# Mutating a minibinder against a Burkholderia-family DUF3331 protein

The target is a DUF3331 domain-containing protein from Paraburkholderia.

Target sequence: MPNLPTPSQVSVVEKLSSTTISVRWSDPCMGRYESQIWTIGSAPAEAVCALSGKAIHRGDPIFRPRVSRTHKPVNRHTVILASAVGCFSEEPSC

Starting minibinder: HKFKELILFLEKDSDLRNFLQAIGDPKKYDNKYDDMLELIRKEGSPLKALREAKRNFRKVAKEFSPKFVRRVRRSINRFAKAVKKALN

Co-folded model of the target and the binder:
């Protein structure tokens, strides 16, 4: 197995709606998605935000890759805090 | 295959693909893009696929940013031209 010092890279490409963003994701071993749909949800458990590194608590608003019956992306368990996206490209009401 | 070029067009057009992937119900694991591809590949119905894309756009476009909506409208227009070419 390769060593694990090389983390995946995540960047928000665009906020498409209040519930949906497009994301660029890459991992040197697992591949890349140049424009991947992520959808809003609530955190089911404790996690770490892949974008900001901040702790995620159960119930926190998050984005994660959209999963369908025909496609389960390799990064489907990756999550980011919705608050980390809110200041991306818009002037949100904070 | 009969609609191979049309399928290749759809795979390259990220705006229409992203839109159709975004509008399904995530709780039901819907994917409207997969539905459109199935209409073309298995049912041989690219006109029905185009009509469904336009219907979905009219129904939910207001939920998306205006900049993205403009790009998706242009993508639907290009898809319509590609369908017309595929049927000739």
């Amino acid at each position: 197995m390769p060593n694990l010092p090389t983390p995946s890279q995540v960047s928000v490409v665009e906020k498409l709606s209040s519930t949906t963003i497009s994301v660029r994701w890459s991992d040197p071993c697992m591949g890349r998605y140049e424009s991947q749909i992520w959808t809003i949800g609530s955190a089911p458990a404790e996690a770490v935000c892949a974008l900001s590194g901040k702790a995620i608590h159960r119930g926190d608003p998050i984005f994660r890759p959209r999963v369908s019956r025909t496609h389960k992306p390799v990064n489907r368990h990756t999550v980011i805090l919705a608050s980390a996206v809110g200041c991306f490209s818009e002037e949100p009401s904070c | 295959h009969k609609f191979k070029e049309l399928i290749l067009f759809l795979e390259k057009d990220s705006d229409l693909r992203n839109f159709l992937q975004a509008i399904g119900d995530p709780k039901k694991y819907d994917n409207k893009y997969d539905d459109m591809l199935e209409l073309i590949r298995k049912e041989g119905s690219p006109l029905k696929a185009l009509r469904e894309a336009k219907r979905n756009f009219r129904k939910v476009a207001k939920e998306f940013s205006p900049k993205f909506v403009r790009r998706v409208r242009r993508s639907i227009n290009r898809f319509a031209k590609a369908v017309k070419k595929a049927l000739n």

Every structure and binding outcome below was computed, and none was measured.

## Tyr29Glu

Tyr29Glu was predicted to be neutral. In its binder loop, tyrosine had rested against the target's Val67, Ser68 and Arg69, with a backbone-to-backbone hydrogen bond to Arg69. Glutamate kept that bond, gave up the packing against Arg69 and formed a salt bridge with target Lys72. The trade may simply have balanced out, and the starting design remained the incumbent, the best so far.

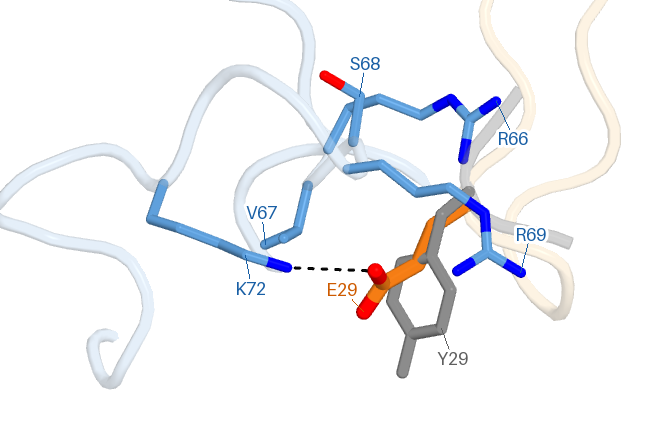
Tyr29Glu beside target Arg66, Val67, Ser68, Arg69 and Lys72, with the old side chain in gray, the new one in orange and target residues in blue. Each close-up shows one of several predicted models, with close polar atoms joined by dashes; the text counts only contacts that most of the models share.

## Ala61Ser

The calculation ranked Ala61Ser about level with the incumbent. Neither side chain at this position in binder helix 4 made lasting contact with the target, so the added hydroxyl had little apparent to offer. It was not adopted.

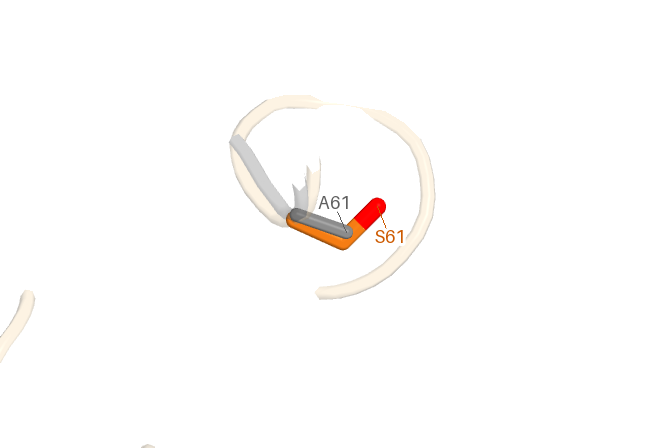
Ala61Ser, with no target residue near enough to draw.

## Ala22Val

Ala22Val was predicted to impair binding severely. Alanine, in binder helix 2, had only grazed the target's Thr20 and Ile37, whereas valine pressed against both. More contact need not mean a better fit: a beta-branched side chain may crowd this spot, and it suits a helix less well than alanine does. Ala22 stayed.

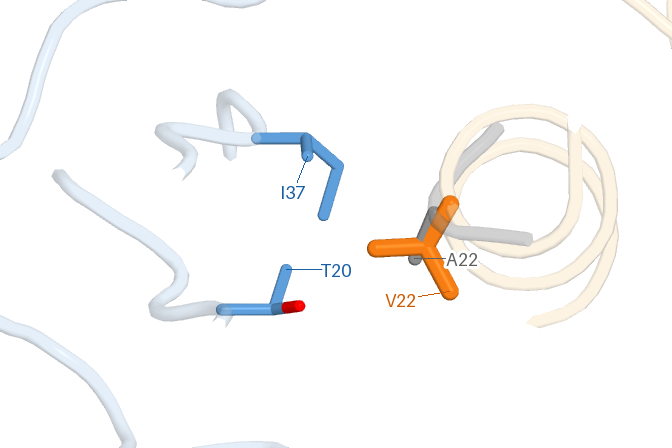
Ala22Val next to target Thr20 and Ile37.

## Ser14Lys/Tyr29Glu/Ala61Ser/Asn77Lys

Ser14Lys/Tyr29Glu/Ala61Ser/Asn77Lys was predicted to be beneficial and became the incumbent, carrying all four mutations forward. Lys14, in binder helix 2, brushed target Glu34, where serine had made no lasting contact. Glu29 kept the backbone bond to target Arg69 and lay against Val67 and Ser68, this time without the Lys72 salt bridge. Binder positions 61 and 77 stayed off the target.

Tyr29Glu and Ala61Ser had each been neutral alone, so the gain may have come from the lysines or from the combination. No single mutation could be credited.

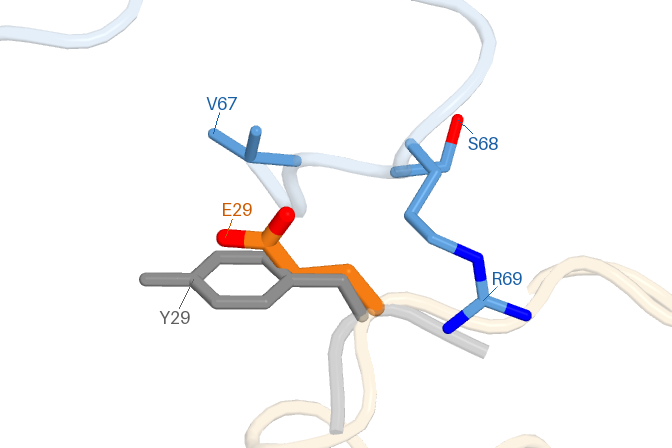
Tyr29Glu alongside target Val67, Ser68 and Arg69.

## Arg71Ile

Arg71Ile was strongly disfavored by the calculation. Arginine had reached from binder helix 5 to form a salt bridge with the target's Glu14, which the shorter, uncharged isoleucine cannot do. The variant could no longer be placed reliably on the target, suggesting that this charge pair helped anchor the complex. Arg71 was retained.

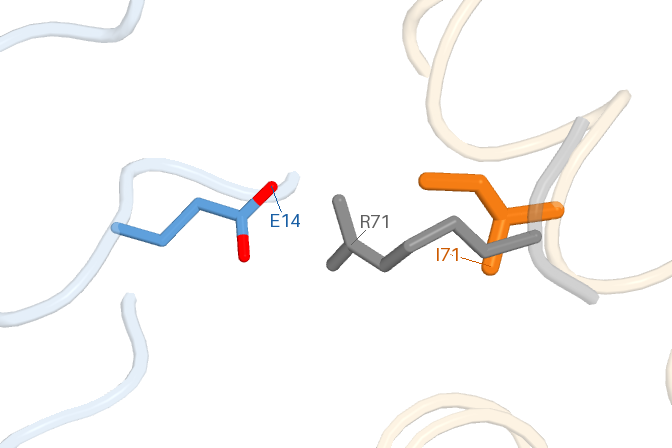
Arg71Ile and target Glu14.

## Asn18Arg/Glu29Trp/Asp30Lys/Ser65Asp

Asn18Arg/Glu29Trp/Asp30Lys/Ser65Asp ranked far worse and was discarded, with no trustworthy binding geometry. In the incumbent, Asn18 hydrogen-bonded to target Ser35 and leaned on Ile37, Glu29 lay along target Val67 and Ser68, Asp30 formed a salt bridge with target Arg66, and Ser65 bonded backbone to backbone with target Leu16. Lysine at 30 would put like charges together, and the larger residues at 18 and 29 might not fit, but these effects could not be separated.

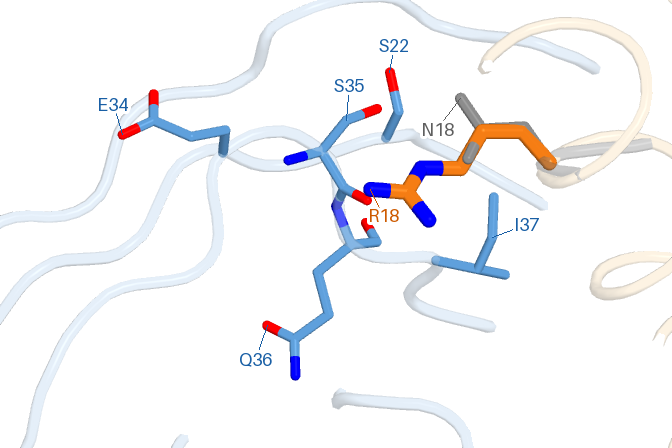
Asn18Arg, with the variant laid onto the earlier design's pose, near target Ser22, Glu34, Ser35, Gln36 and Ile37.

## Gly24Leu

Gly24Leu was expected to be a weaker binder and was dropped. The loop glycine had hydrogen-bonded through its backbone to target Arg66. Leucine instead laid its side chain against target Thr39 and Arg66, while the binder also lost Lys28's backbone bond to Arg69 and Asp30's salt bridge with Arg66. Glycine can adopt backbone angles that strain other residues, so the substitution may have reshaped the loop.

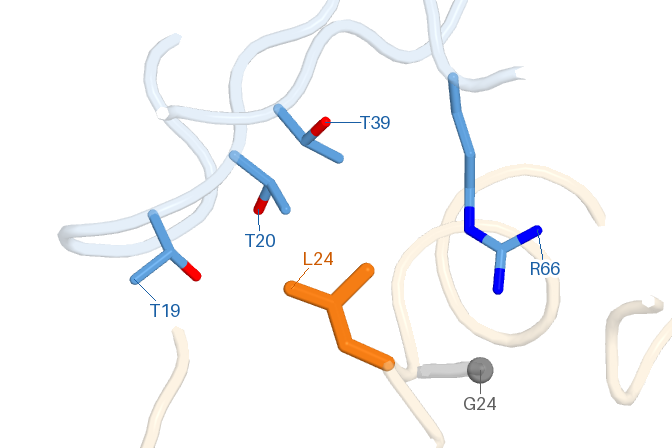
Gly24Leu among target Thr19, Thr20, Thr39 and Arg66.

## Lys14Arg/Asp25Pro/Glu29Asn/Phe64Asp

A large loss of binding was predicted for Lys14Arg/Asp25Pro/Glu29Asn/Phe64Asp, which left the incumbent in place. Its position on the target was uncertain. Previously, Lys14 had skimmed target Glu34, Asp25 and Glu29 had made backbone bonds to target Arg66 and Arg69, and Phe64 had covered target Leu16 and Ser17. Proline could have distorted the loop, and aspartate is a poor partner for a leucine, though neither was tested alone.

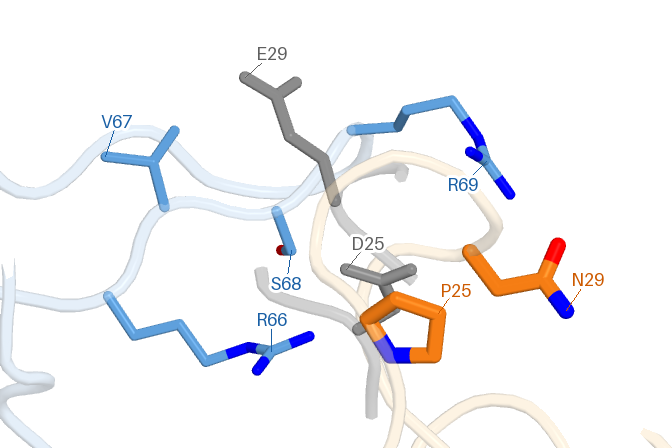
Glu29Asn and Asp25Pro, with the variant laid onto the earlier design's pose, beside target Arg66, Val67, Ser68 and Arg69.

## Ala22Leu/Lys28Leu/Glu29Asp/Phe64Met

Ala22Leu/Lys28Leu/Glu29Asp/Phe64Met was predicted to be highly deleterious and was not kept. Leu22 sat against target Leu16 and Thr20, away from alanine's partner Ile37. Leu28 lost lysine's backbone bond to target Arg69. Asp29 still touched Ser68 and bonded to the Arg69 backbone, but let go of Val67. Met64 made only glancing contact with Leu16 and Ser17, where phenylalanine had sat firmly, and Asp30's salt bridge with target Arg66 disappeared. Both the loop and the hydrophobic contact seemed to have loosened.

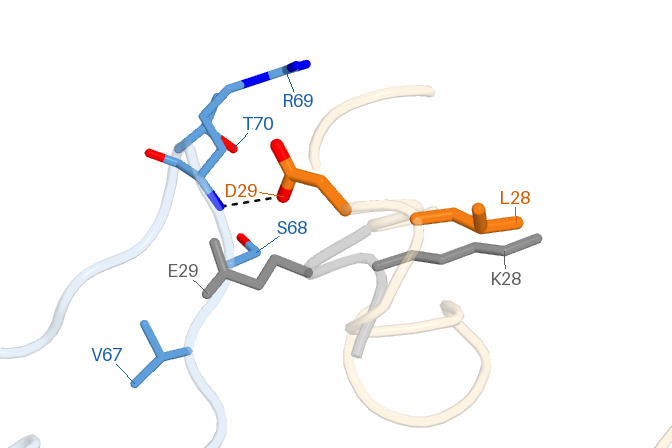
Glu29Asp and Lys28Leu near target Val67, Ser68, Arg69 and Thr70.

## Asn18Ile/Ala22Leu/Glu29Met/Phe68Leu

The calculation placed Asn18Ile/Ala22Leu/Glu29Met/Phe68Leu far below the incumbent, which stood. No dependable docking emerged. Isoleucine could not reproduce Asn18's side-chain hydrogen bond to target Ser35, leucine added bulk where Ala22 met Ile37, and methionine removed the charge at 29. Leucine also replaced the ring that Phe68, in binder helix 5, had set against target Leu16. Any of these might have contributed.

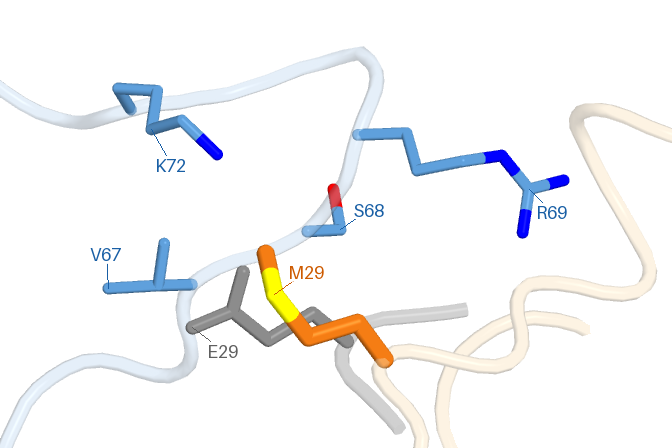
Glu29Met beside target Val67, Ser68, Arg69 and Lys72.

## Lys32Tyr

Lys32Tyr was predicted to improve binding and was carried forward as the new incumbent. Neither lysine nor tyrosine, in binder helix 3, held a lasting contact with the target. Elsewhere, the backbones of binder Ala22 and Ile23 gained hydrogen bonds to target Arg66, while Asp30 lost its salt bridge to that residue. The effect was presumably indirect, perhaps a resettling of the neighboring loop. It also suggested that the Asp30 salt bridge was dispensable.

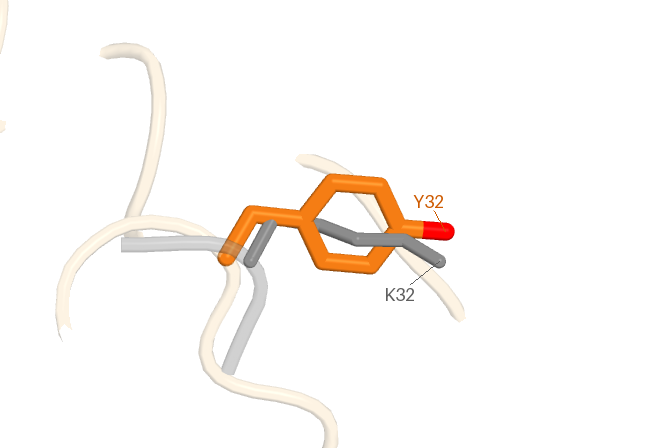
Lys32Tyr, with no target residue close enough to show.

## Ala22Leu/Glu29Gln/Phe64Ile/Phe68Met

Ala22Leu/Glu29Gln/Phe64Ile/Phe68Met was expected to be a much weaker binder and was set aside without a credible model of the complex. In the incumbent, Ala22 touched target Ile37 and Arg66, and Glu29 was again paired with target Lys72, a salt bridge that glutamine cannot form. Both phenylalanines at target Leu16 became nonaromatic. Hydrophobic character alone may have been insufficient there, although the other mutations clouded that reading.

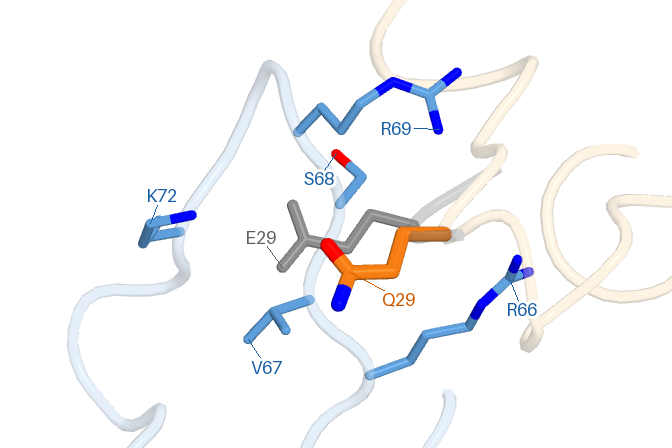
Glu29Gln near target Arg66, Val67, Ser68, Arg69 and Lys72.

## Ala22Lys/Phe64Tyr/Lys67Arg/Phe68Trp

Ala22Lys/Phe64Tyr/Lys67Arg/Phe68Trp ranked much worse, so the incumbent held. The calculation found no convincing placement, even with aromatic rings preserved at the two positions that had faced target Leu16. The larger, more polar rings may have fitted poorly, or lysine at 22 may have crowded target Ile37 and brought positive charge near Arg66. Binder Lys67 had made no stable contact to lose.

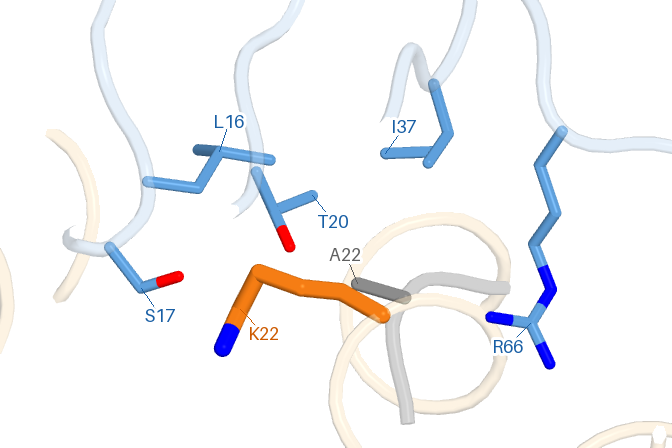
Ala22Lys with target Leu16, Ser17, Thr20, Ile37 and Arg66.

## Ser45Ala

Ser45Ala was predicted to be deleterious and was rejected. This binder loop position stayed clear of the target with either residue. At a distance, binder Asp25 gained a backbone bond to target Arg66 and Asp34 a hydrogen bond to Ser68, while Ile23 lost its bond to Arg66 and Asn31 its packing against Ser68. That mixed exchange did not explain the decline, though the serine hydroxyl may have supported the binder's own fold.

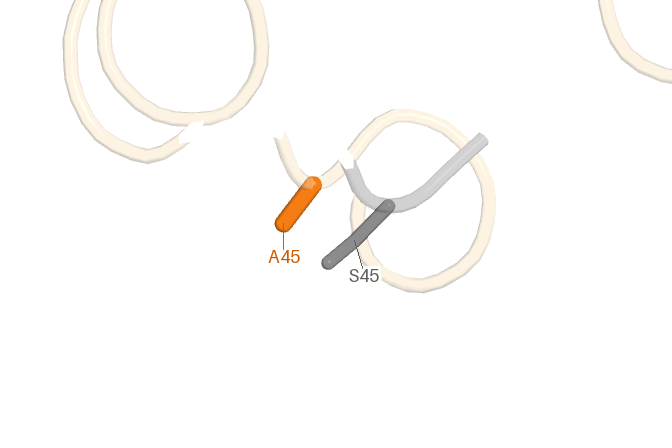
Ser45Ala, with no target residue within drawing range.

## Ile23Thr/Glu29Val/Phe64Tyr/Phe68Gln

For Ile23Thr/Glu29Val/Phe64Tyr/Phe68Gln, the prediction was a steep drop in binding, and the incumbent was unchanged. The variant's placement was unreliable. Ile23 had bonded to target Arg66 through its backbone, which threonine could in principle do too. Valine, however, could not replace Glu29's salt bridge with target Lys72, and the changes at 64 and 68 brought polar groups to target Leu16. Their individual costs remained unknown.

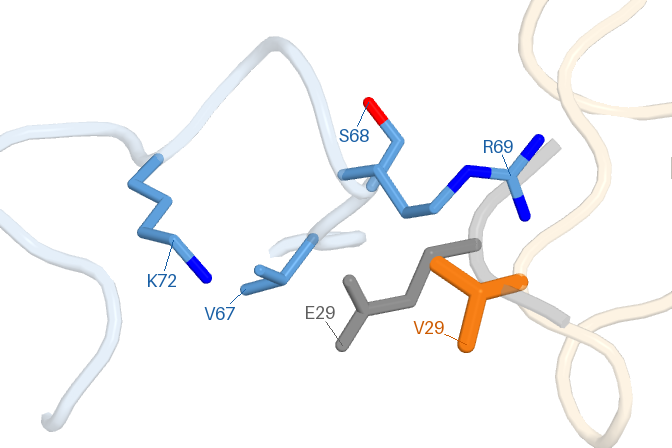
Glu29Val next to target Val67, Ser68, Arg69 and Lys72.

## Leu8Asn

Leu8Asn was predicted to leave binding about the same and was not taken up. Neither residue engaged the target from this spot in binder helix 1, which may be why a hydrophobic-to-polar swap mattered so little.

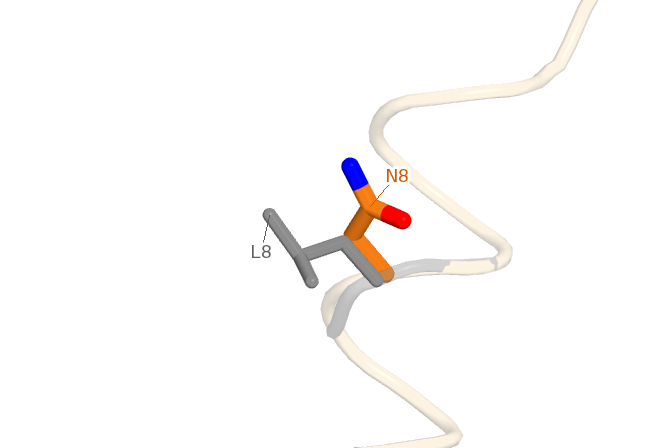
Leu8Asn, with no target residue near enough to appear.

## Asp25Gln/Asp30Glu/Phe64Met/Phe68Val

Asp25Gln/Asp30Glu/Phe64Met/Phe68Val was heavily disfavored and did not displace the incumbent. No well-defined binding arrangement was found. Asp25 had only lightly touched target Arg66, and Asp30 had bonded to it through the backbone, so those substitutions looked mild. Losing both rings from target Leu16 and Ser17 was a plausible cause, but it was not isolated.

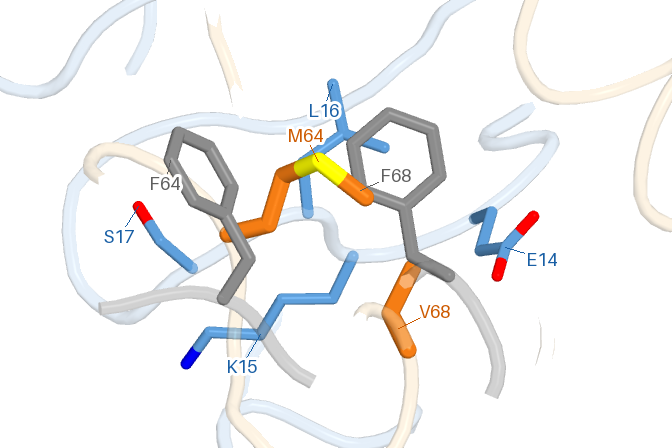
Phe68Val and Phe64Met near target Glu14, Lys15, Leu16 and Ser17.

## What the predictions favor

The best design was the starting minibinder with Ser14Lys/Tyr29Glu/Lys32Tyr/Ala61Ser/Asn77Lys. It ranked far better than the start, and its interface was predicted with confidence.

Final sequence: HKFKELILFLEKDKDLRNFLQAIGDPKKEDNYYDDMLELIRKEGSPLKALREAKRNFRKVSKEFSPKFVRRVRRSIKRFAKAVKKALN

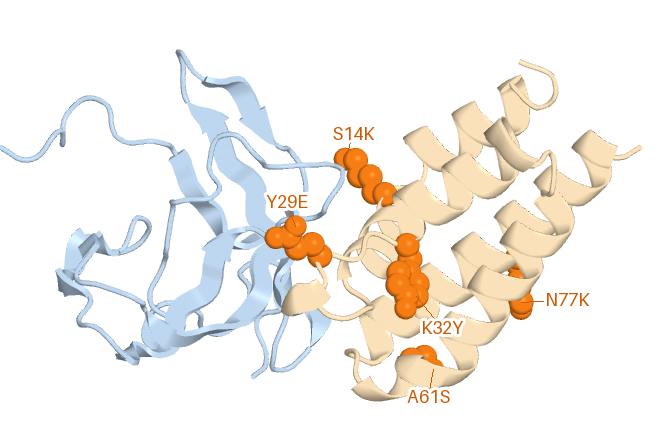
The whole final complex, with the target in pale blue, the binder in pale orange and side chains that differ from the start as orange spheres.

At the target's Glu14-to-Ser17 strand, the predictions favored binder Arg71 as a positive partner for Glu14, Ser65's backbone bonded to Leu16, and phenylalanines at 64 and 68 covering Leu16. Every variant that changed either phenylalanine ranked far worse, though always alongside other mutations.

Near target Ile37, the preferred binder residues were a small Ala22 and a polar Asn18 that hydrogen-bonded to Ser35. Valine alone was very costly at 22, and no variant with leucine or lysine there fared well.

Along the target's Arg66-to-Lys72 loop, the binder's backbone did much of the work. Ala22, Ile23 and Asp30 bonded to Arg66, and Lys28 and Glu29 to Arg69. Pro26 rested on Arg66, while Asn31 and Asp34 hydrogen-bonded to Ser68 and Thr70. Position 29 accepted tyrosine or glutamate, the latter able to reach Lys72. Binder Gly24, Tyr32 and Ser45 were also favored, perhaps for holding the binder in shape.

The changes to avoid, by these predictions, were added bulk at binder positions 22 and 24, loss of the positive charge at 71 and, more tentatively, replacement of either phenylalanine facing target Leu16.